The target is a DUF1642 domain-containing protein, and the sequence used here may be just one domain of it.

Target sequence: MKNITQEYVDGIKKHDGFIVVKVPVVSEGVASWFEENKDNLGLEIWMYIYNFDKHKNECDSFCMFMNDKSGKQFETLVSMQYGYYVQKEVIE

The site is a largely helical surface with adjoining loops, where many acidic side chains lie among polar, aromatic and aliphatic ones. The binder is a nanobody of 121 residues, with three variable loops (CDR1, CDR2 and CDR3) on a supporting framework.

Starting binder: QVQLQESGGGLVQAGGSLRLSCTTSGFPISYGRNSWFRQAPGEEREFVGAIYSFRGSTDYADSVKGRFTISRDNAKNTFYLQMNSLKTEDTAVYYCARRRRIGPGLYENVWGQGTQVTVSS

Modelled complex:
Amino acid sequence: MKNITQEYVDGIKKHDGFIVVKVPVVSEGVASWFEENKDNLGLEIWMYIYNFDKHKNECDSFCMFMNDKSGKQFETLVSMQYGYYVQKEVIE
Amino acid sequence: QVQLQESGGGLVQAGGSLRLSCTTSGFPISYGRNSWFRQAPGEEREFVGAIYSFRGSTDYADSVKGRFTISRDNAKNTFYLQMNSLKTEDTAVYYCARRRRIGPGLYENVWGQGTQVTVSS
């Protein structure tokens, strides 16, 4: 019977001990979805992707955000847990 | 049973204004996500904008930003689409919708019947 152990691997290290993160700027639709789902974020993201085809034909602003082929929507949603800006509509 | 009914459509000249209403029944308007979509002949339905229960915030498709405004009246169980500076390309059937979460990551819309908006030059 083999014993299972865990080895710590250091993350990205920053100068002077601070981690610099990019603070995301998101739409109201993304912010609304995040705030409704943040307590179970991993499952809600996974299930949204699993069910994505059911949303495509009635795609709202959050659906459009999730349809990002770069994959950066996942980085954005995860980083929103540490703070984010909401893009407001400006009437010109 | 949840039902939605649009009203206020009609013919308007370019540059004009029109206000659409969506009256709902079967649930309080203050819950959930309430949206406007539109569909021009031969095209897919496109998102116009939404009003969210979180903070009562709104967002809009780029094509209507600055011209369209969504609001709600909880006492009348009604939400509105105020359309200003209308263009001929805004001609479409406008639908209101309520998006419901029916499970983790799973949503469905309940749709109204649609109301025709025609913008003449």

Residues are numbered sequentially along each chain, not by an antibody scheme. Every structure and outcome here is a prediction, and none rests on a binding measurement. Each candidate is a mutant of the best binder so far, called the baseline, and is compared with it.

Problem: Binder Asp59, in CDR2, rests against target Glu28 and hydrogen-bonds to target Ser61 and the backbone of Gly29. What does p.Asp59Asn do?

Solution: The candidate is far inferior by the score, and it cannot be placed reliably on the target. Asparagine keeps the size but loses the charge and turns an acceptor into a donor, so these hydrogen bonds may need a carboxylate.

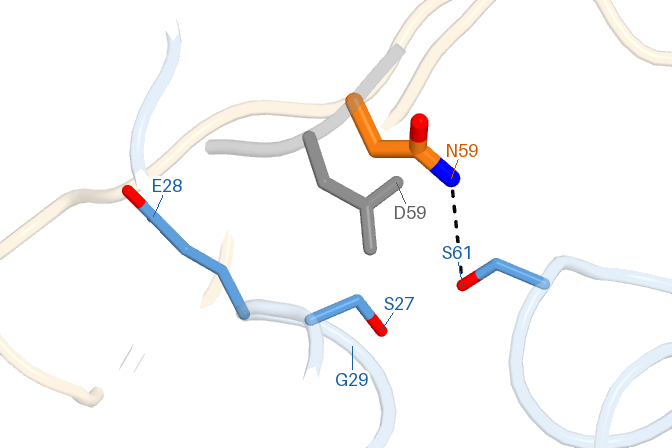
The mutation p.Asp59Asn, with the old side chain in gray, the new one in orange, and target Ser27, Glu28, Gly29 and Ser61 in blue. Throughout, dashed lines are the polar contacts of just the one model drawn; only those that persist from model to model count as bonds in the text.

Problem: Binder Tyr52, in CDR2, lies over target Glu28, Gly29 and Ser32 and hydrogen-bonds to Ser61. Binder Arg101, in CDR3, forms a salt bridge with target Glu44. How does p.Tyr52Thr with p.Arg101Asn fare?

Solution: By the score, the pair is far inferior. No dependable binding geometry emerges. Losing the ring, the positive charge or both could be responsible.

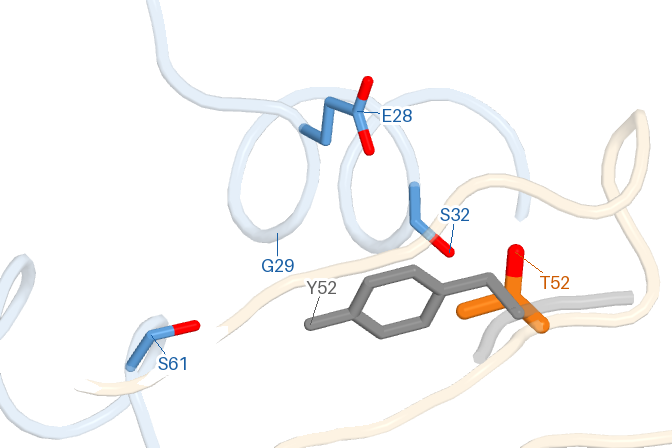
The mutation p.Tyr52Thr beside target Glu28, Gly29, Ser32 and Ser61.

Problem: What if p.Asp59Tyr puts an aromatic ring where the binder's aspartate bonds to target Gly29 and Ser61?

Solution: The result is far inferior by the score, leaving the starting design as the baseline. The modelled complex is uncertain. Tyrosine is probably too bulky to reproduce the close hydrogen bonds of aspartate.

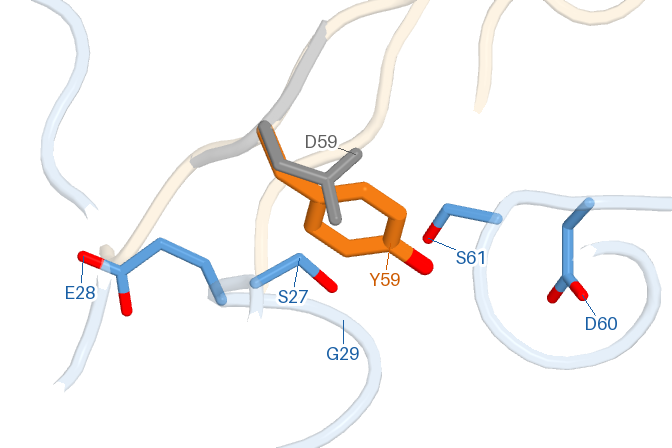
The p.Asp59Tyr variant laid onto the earlier design's pose, with target Ser27, Glu28, Gly29, Asp60 and Ser61.

Problem: Binder Arg101 pairs with target Glu44. What comes of p.Arg101Lys, which changes the shape and keeps the charge?

Solution: This candidate is superior by the score and becomes the baseline. Lys101 retains the salt bridge and adds a hydrogen bond to target Asn37, which now also bonds to binder Tyr107. The compact amine seems to fit between its two partners better than arginine's broad guanidinium group.

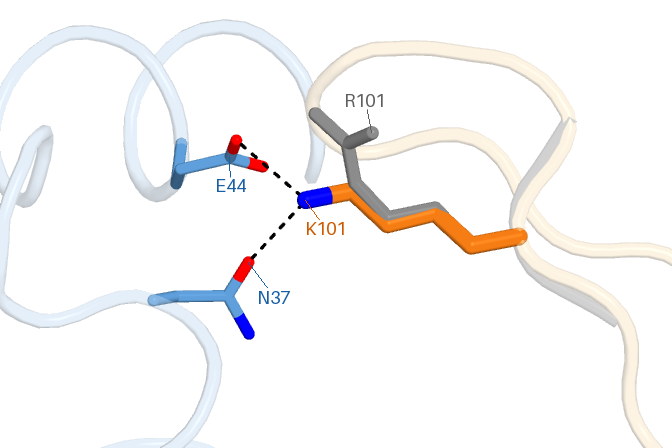
The mutation p.Arg101Lys with target Asn37 and Glu44.

Problem: The ring of binder Tyr52 covers target Glu28, Gly29 and Ser32, and its hydroxyl reaches Ser61. What happens when p.Tyr52Phe removes the hydroxyl?

Solution: The two designs are about level by the score, and tyrosine stays. Phe52 covers the same three residues without the hydrogen bond, while binder Phe54 loses touch with target Ser32 and Glu35. The ring appears to matter more than its hydroxyl.

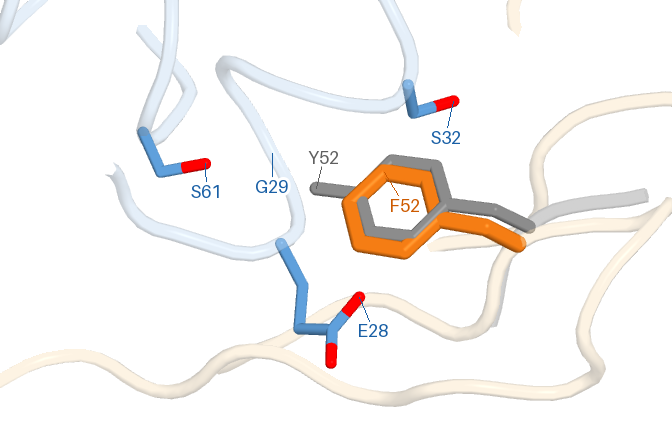
The mutation p.Tyr52Phe with target Glu28, Gly29, Ser32 and Ser61.

Problem: Binder Lys101 engages target Asn37 and Glu44, and binder Asn109, also in CDR3, hydrogen-bonds to target Glu58. How do p.Lys101Arg and p.Asn109Asp work out together?

Solution: They prove far inferior by the score. Arg101 keeps the salt bridge and touches target Glu36 but misses Asn37, and Asp109 sets a negative charge beside target Glu58. Binder Arg99 gains a bond to target His55, while binder Phe47 and Tyr52 lose contacts. Charge repulsion plausibly adds to the cost of returning to arginine.

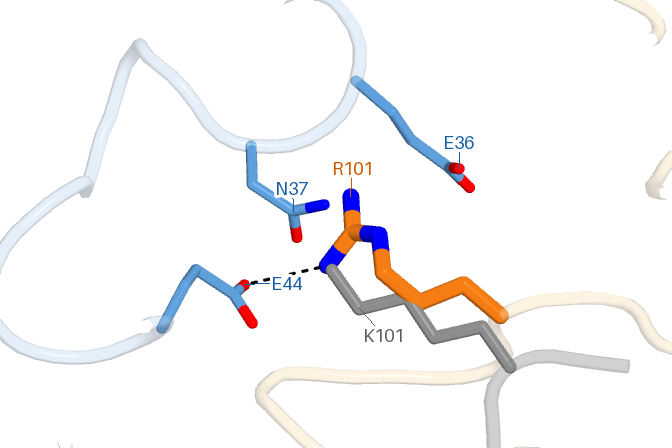
The mutation p.Lys101Arg with target Glu36, Asn37 and Glu44.

Problem: Binder Tyr52 sits on target Glu28, Gly29 and Ser32, and binder Leu106, in CDR3, leans on target Asn51. What follows from p.Tyr52Glu plus p.Leu106Ala?

Solution: The candidate is far inferior by the score and has no trustworthy placement. Glutamate would bring negative charge toward target Glu28, and alanine would offer less packing surface, but their shares of the loss cannot be separated.

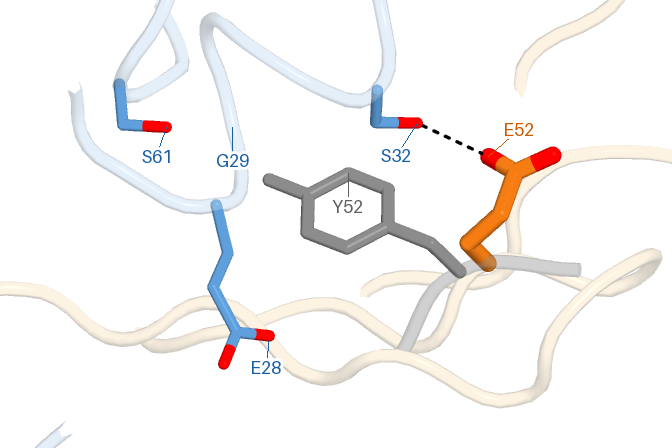
The mutation p.Tyr52Glu near target Glu28, Gly29, Ser32 and Ser61.

Problem: Binder Ile29, in CDR1, has no lasting contact with the target, whereas binder Phe54, in CDR2, touches target Ser32 and Glu35. What is the effect of p.Ile29Leu with p.Phe54Lys?

Solution: The pair is superior by the score, and both mutations carry forward. Neither new residue holds a contact, although binder Tyr107 now packs against target Trp33. Lysine may suit the acidic surroundings better than phenylalanine, but neither mutation can be credited alone.

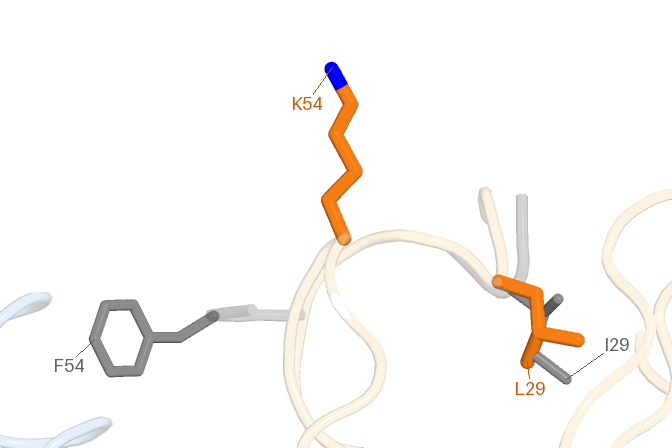
The mutations p.Phe54Lys and p.Ile29Leu, with the old binder laid onto the new pose and no target residue close enough to draw.

Problem: Binder Tyr107, in CDR3, nestles among target Trp33, Tyr48 and His55. Its side chain hydrogen-bonds to target Trp33 and Asn37, and its backbone to His55. What does p.Tyr107Phe do?

Solution: Phenylalanine is far inferior by the score. The ring keeps its neighbors, but those hydrogen bonds disappear, including the one from the backbone. This hydroxyl, unlike that of binder Tyr52, seems to anchor its loop.

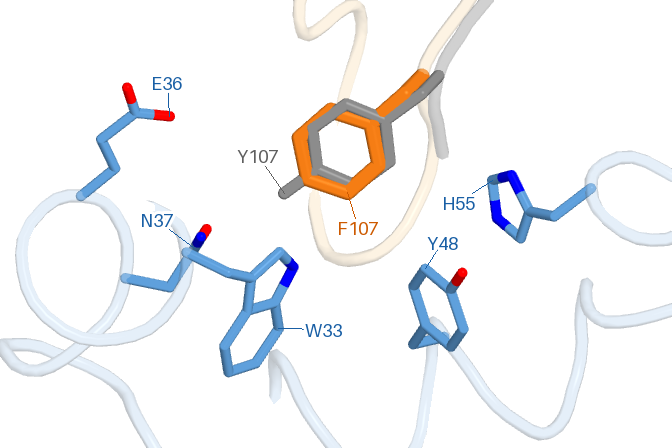
The mutation p.Tyr107Phe among target Trp33, Glu36, Asn37, Tyr48 and His55.

Problem: Binder Leu106 rests on target Asn51. What happens when p.Leu106Gly removes the side chain?

Solution: By the score, this candidate is far inferior. Gly106 makes no persistent contact, and binder Tyr107 loses its backbone bond to target His55. Glycine's flexibility probably loosens the loop, so that the effect spreads to its neighbor.

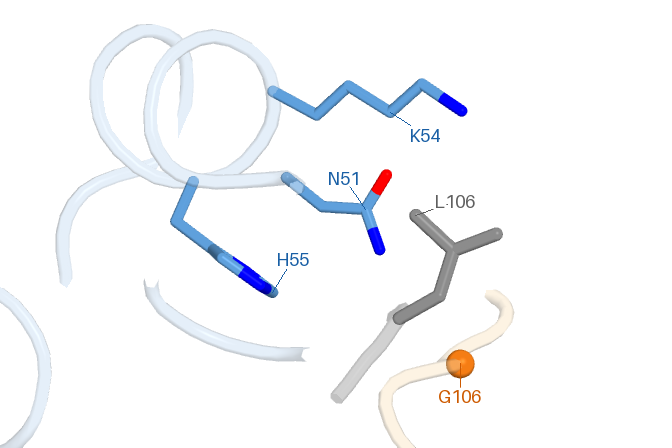
The mutation p.Leu106Gly with target Asn51, Lys54 and His55.

Problem: Binder Asp59 bonds to target Gly29 and Ser61, and binder Pro104, in CDR3, meets the hydrophobic target residues Leu43 and Met47. How does p.Asp59Asn fare alongside p.Pro104Arg?

Solution: The combination is inferior by the score. Asn59 only grazes target Ser27, Gly29, Ser61 and Glu89. Arg104 preserves the proline's contacts and adds a salt bridge to target Glu44. That bridge may partly offset the loss of aspartate, though the baseline has also changed since p.Asp59Asn alone.

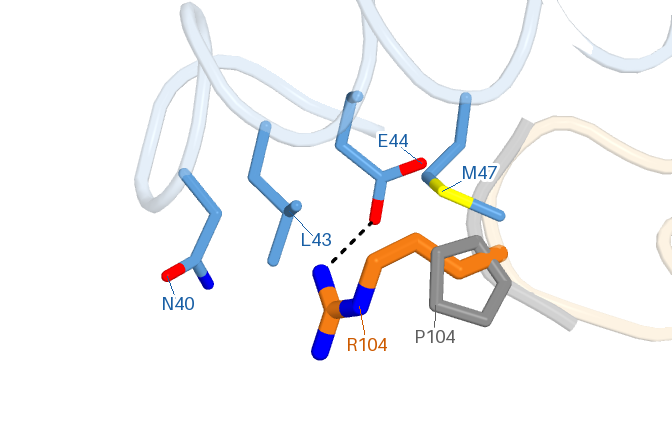
The mutation p.Pro104Arg with target Asn40, Leu43, Glu44 and Met47.

Problem: Binder Tyr52 covers the target helix around Gly29, and the backbone of binder Gly105, in CDR3, hydrogen-bonds to target Glu44. What comes of p.Tyr52Leu with p.Gly105Ala?

Solution: The design comes out far inferior by the score, with no convincing docked arrangement. Leucine may be a poor substitute for a flat ring, or alanine may disfavor a backbone turn that glycine allows.

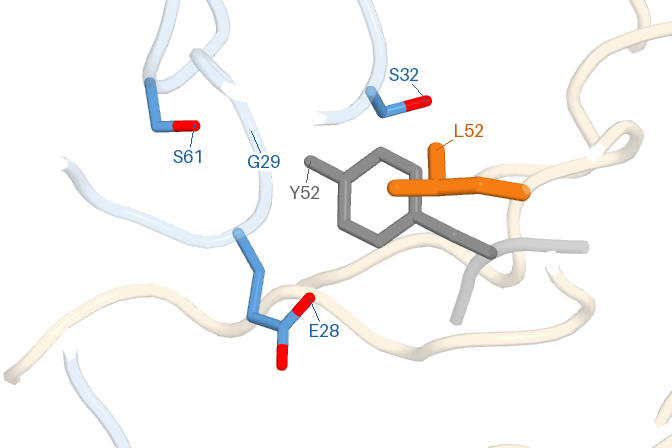
The mutation p.Tyr52Leu beside target Glu28, Gly29, Ser32 and Ser61.

Problem: Binder Pro28, in CDR1, has no regular target partner, while binder Ser57, in CDR2, touches and hydrogen-bonds to target Glu28. What do p.Pro28Thr and p.Ser57Gly bring?

Solution: Together they are superior by the score, and both join the baseline. Thr28 still has no partner and Gly57 merely brushes target Glu28, so the contacts do not explain the gain. Both mutations free the backbone, which might let the loops settle more comfortably.

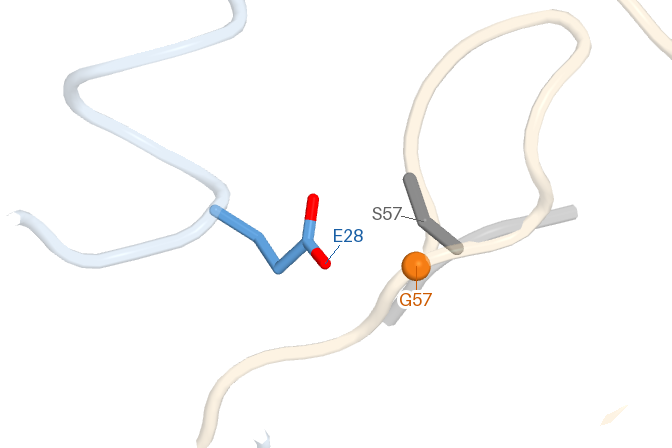
The mutation p.Ser57Gly with target Glu28.

Problem: Binder Pro104 lies against target Leu43 and Met47. How does p.Pro104Thr compare?

Solution: It is roughly equal by the score, so proline remains. Thr104 touches the same pair as well as target Glu44, and binder Phe37 picks up target Asp60. Covering this patch apparently does not require proline's rigid ring.

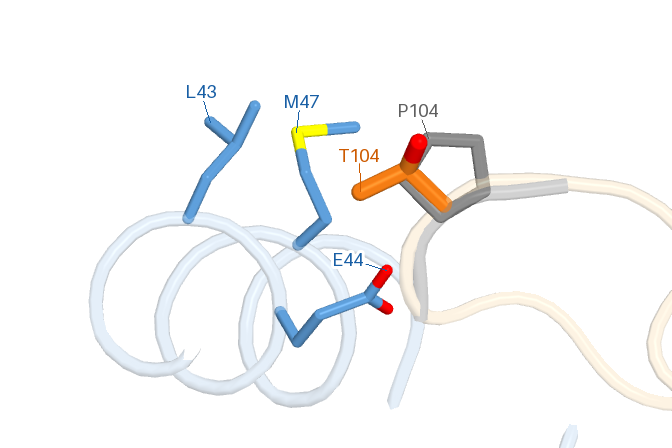
The mutation p.Pro104Thr with target Leu43, Glu44 and Met47.

Problem: Binder Tyr31 and Asn34, both in CDR1, lack stable contacts with the target. What results from p.Tyr31Thr with p.Asn34Leu?

Solution: By the score, little changes, and neither mutation is kept. The new residues do not engage the target either, which probably explains the tolerance.

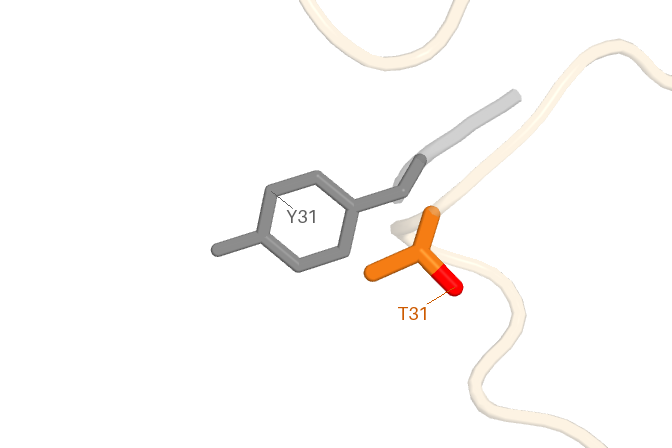
The mutation p.Tyr31Thr, with no target residue near enough to draw.

Problem: Binder Arg33, in CDR1, packs against target Trp33 and forms a salt bridge with target Glu36. What does p.Arg33Gln do?

Solution: Glutamine is superior by the score and enters the baseline. Gln33 hydrogen-bonds to target Asp60, binder Arg99 takes over the bridge to Glu36, and binder Tyr52 gives up its bond to target Ser61. A shorter, neutral side chain may relieve crowding among the binder's positive charges.

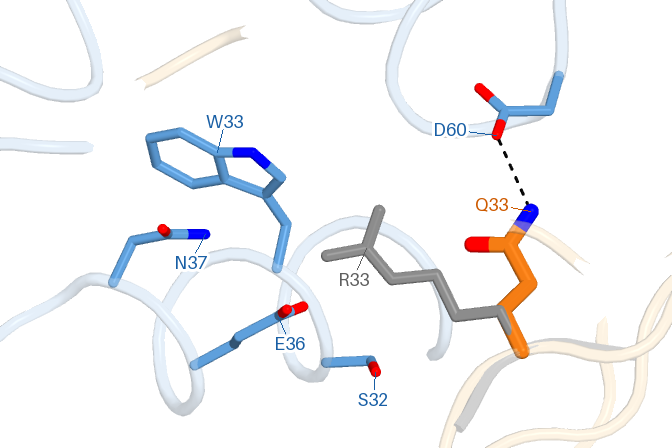
The mutation p.Arg33Gln with target Ser32, Trp33, Glu36, Asn37 and Asp60.

Problem: Binder Leu106 offers target Asn51 a nonpolar surface. What if p.Leu106Thr supplies a smaller, polar one?

Solution: The candidate is comparable by the score, and leucine stays. Thr106 hydrogen-bonds to target Asn51 and touches Lys54, while the backbone bond to target His55 shifts from binder Tyr107 to Gly105. Taken with the glycine result, this suggests that the position needs a side chain, though not necessarily a hydrophobic one.

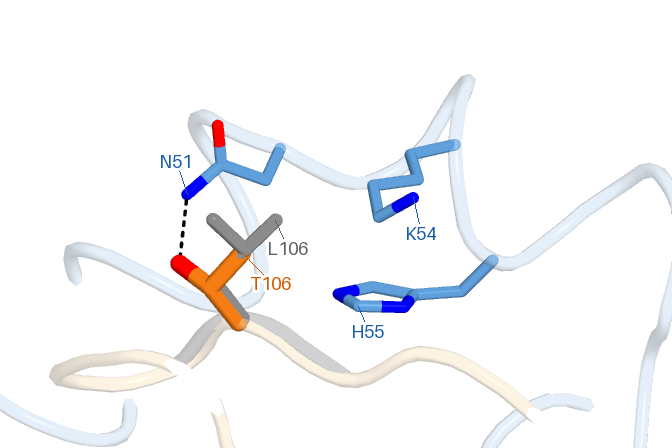
The mutation p.Leu106Thr with target Asn51, Lys54 and His55.

Problem: In the baseline, binder Ser53 and Arg55 of CDR2 hold no consistent target contact. How does p.Ser53Leu with p.Arg55Leu fare?

Solution: The score puts it about even with the baseline, which stands. Leu53 remains unengaged, and Leu55 settles against target Ala31, Ser32 and Glu35. Added packing on this rather polar patch seems to be worth little, at least in this pairing.

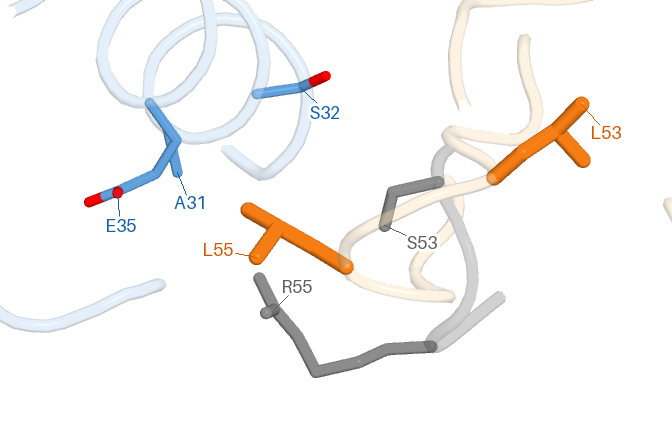
The mutations p.Arg55Leu and p.Ser53Leu with target Ala31, Ser32 and Glu35.

Problem: Binder Arg99, in CDR3, forms a salt bridge with target Glu36. What is the effect of p.Arg99Thr?

Solution: The result is essentially unchanged by the score, and arginine is retained. Thr99 has no lasting contact. The bridge is perhaps dispensable because pairing the charges barely repays the cost of stripping water from them.

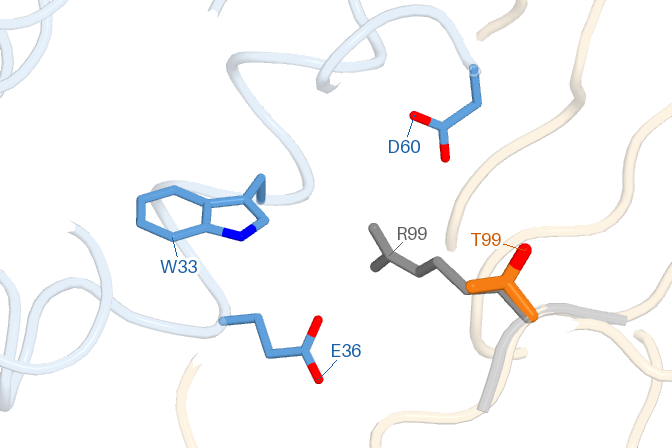
The mutation p.Arg99Thr with target Trp33, Glu36 and Asp60.

The best design overall carries p.Pro28Thr, p.Ile29Leu, p.Arg33Gln, p.Phe54Lys, p.Ser57Gly and p.Arg101Lys. It is far superior to the start by the score, and its interface is predicted with confidence.

Final binder: QVQLQESGGGLVQAGGSLRLSCTTSGFTLSYGQNSWFRQAPGEEREFVGAIYSKRGGTDYADSVKGRFTISRDNAKNTFYLQMNSLKTEDTAVYYCARRRKIGPGLYENVWGQGTQVTVSS

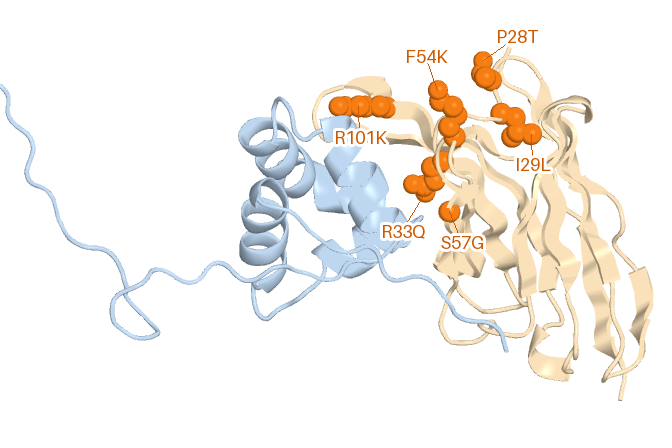
The whole final complex, with the target in pale blue, the binder in pale orange, and side chains that differ from the start as orange spheres.

Against this target, the predictions favor a CDR3 that combines packing with well-placed polar groups. Binder position 107 calls for tyrosine, whose hydroxyl reaches target Trp33 and Asn37, and position 101 for lysine, linking target Asn37 and Glu44. Proline or threonine serves at 104, and leucine or threonine at 106. Binder Gly105 and Asn109 donate hydrogen bonds to target acids and look worth keeping, although their evidence comes from paired mutations.

Elsewhere on the binder, the predictions favor an aromatic ring at 52, aspartate at 59 and glutamine over arginine at 33. Framework residues Phe37, Phe47 and Trp111 pack along the target from Glu58 to Met64, but no candidate tests them. The changes to avoid are replacing binder Asp59, removing the hydroxyl of Tyr107, putting glycine at 106 and, probably, losing the ring at 52 or adding an acid beside target Glu58. An extra contact does not by itself improve predicted binding, and even on this acidic surface the placement of a positive charge appears to matter more than its mere presence.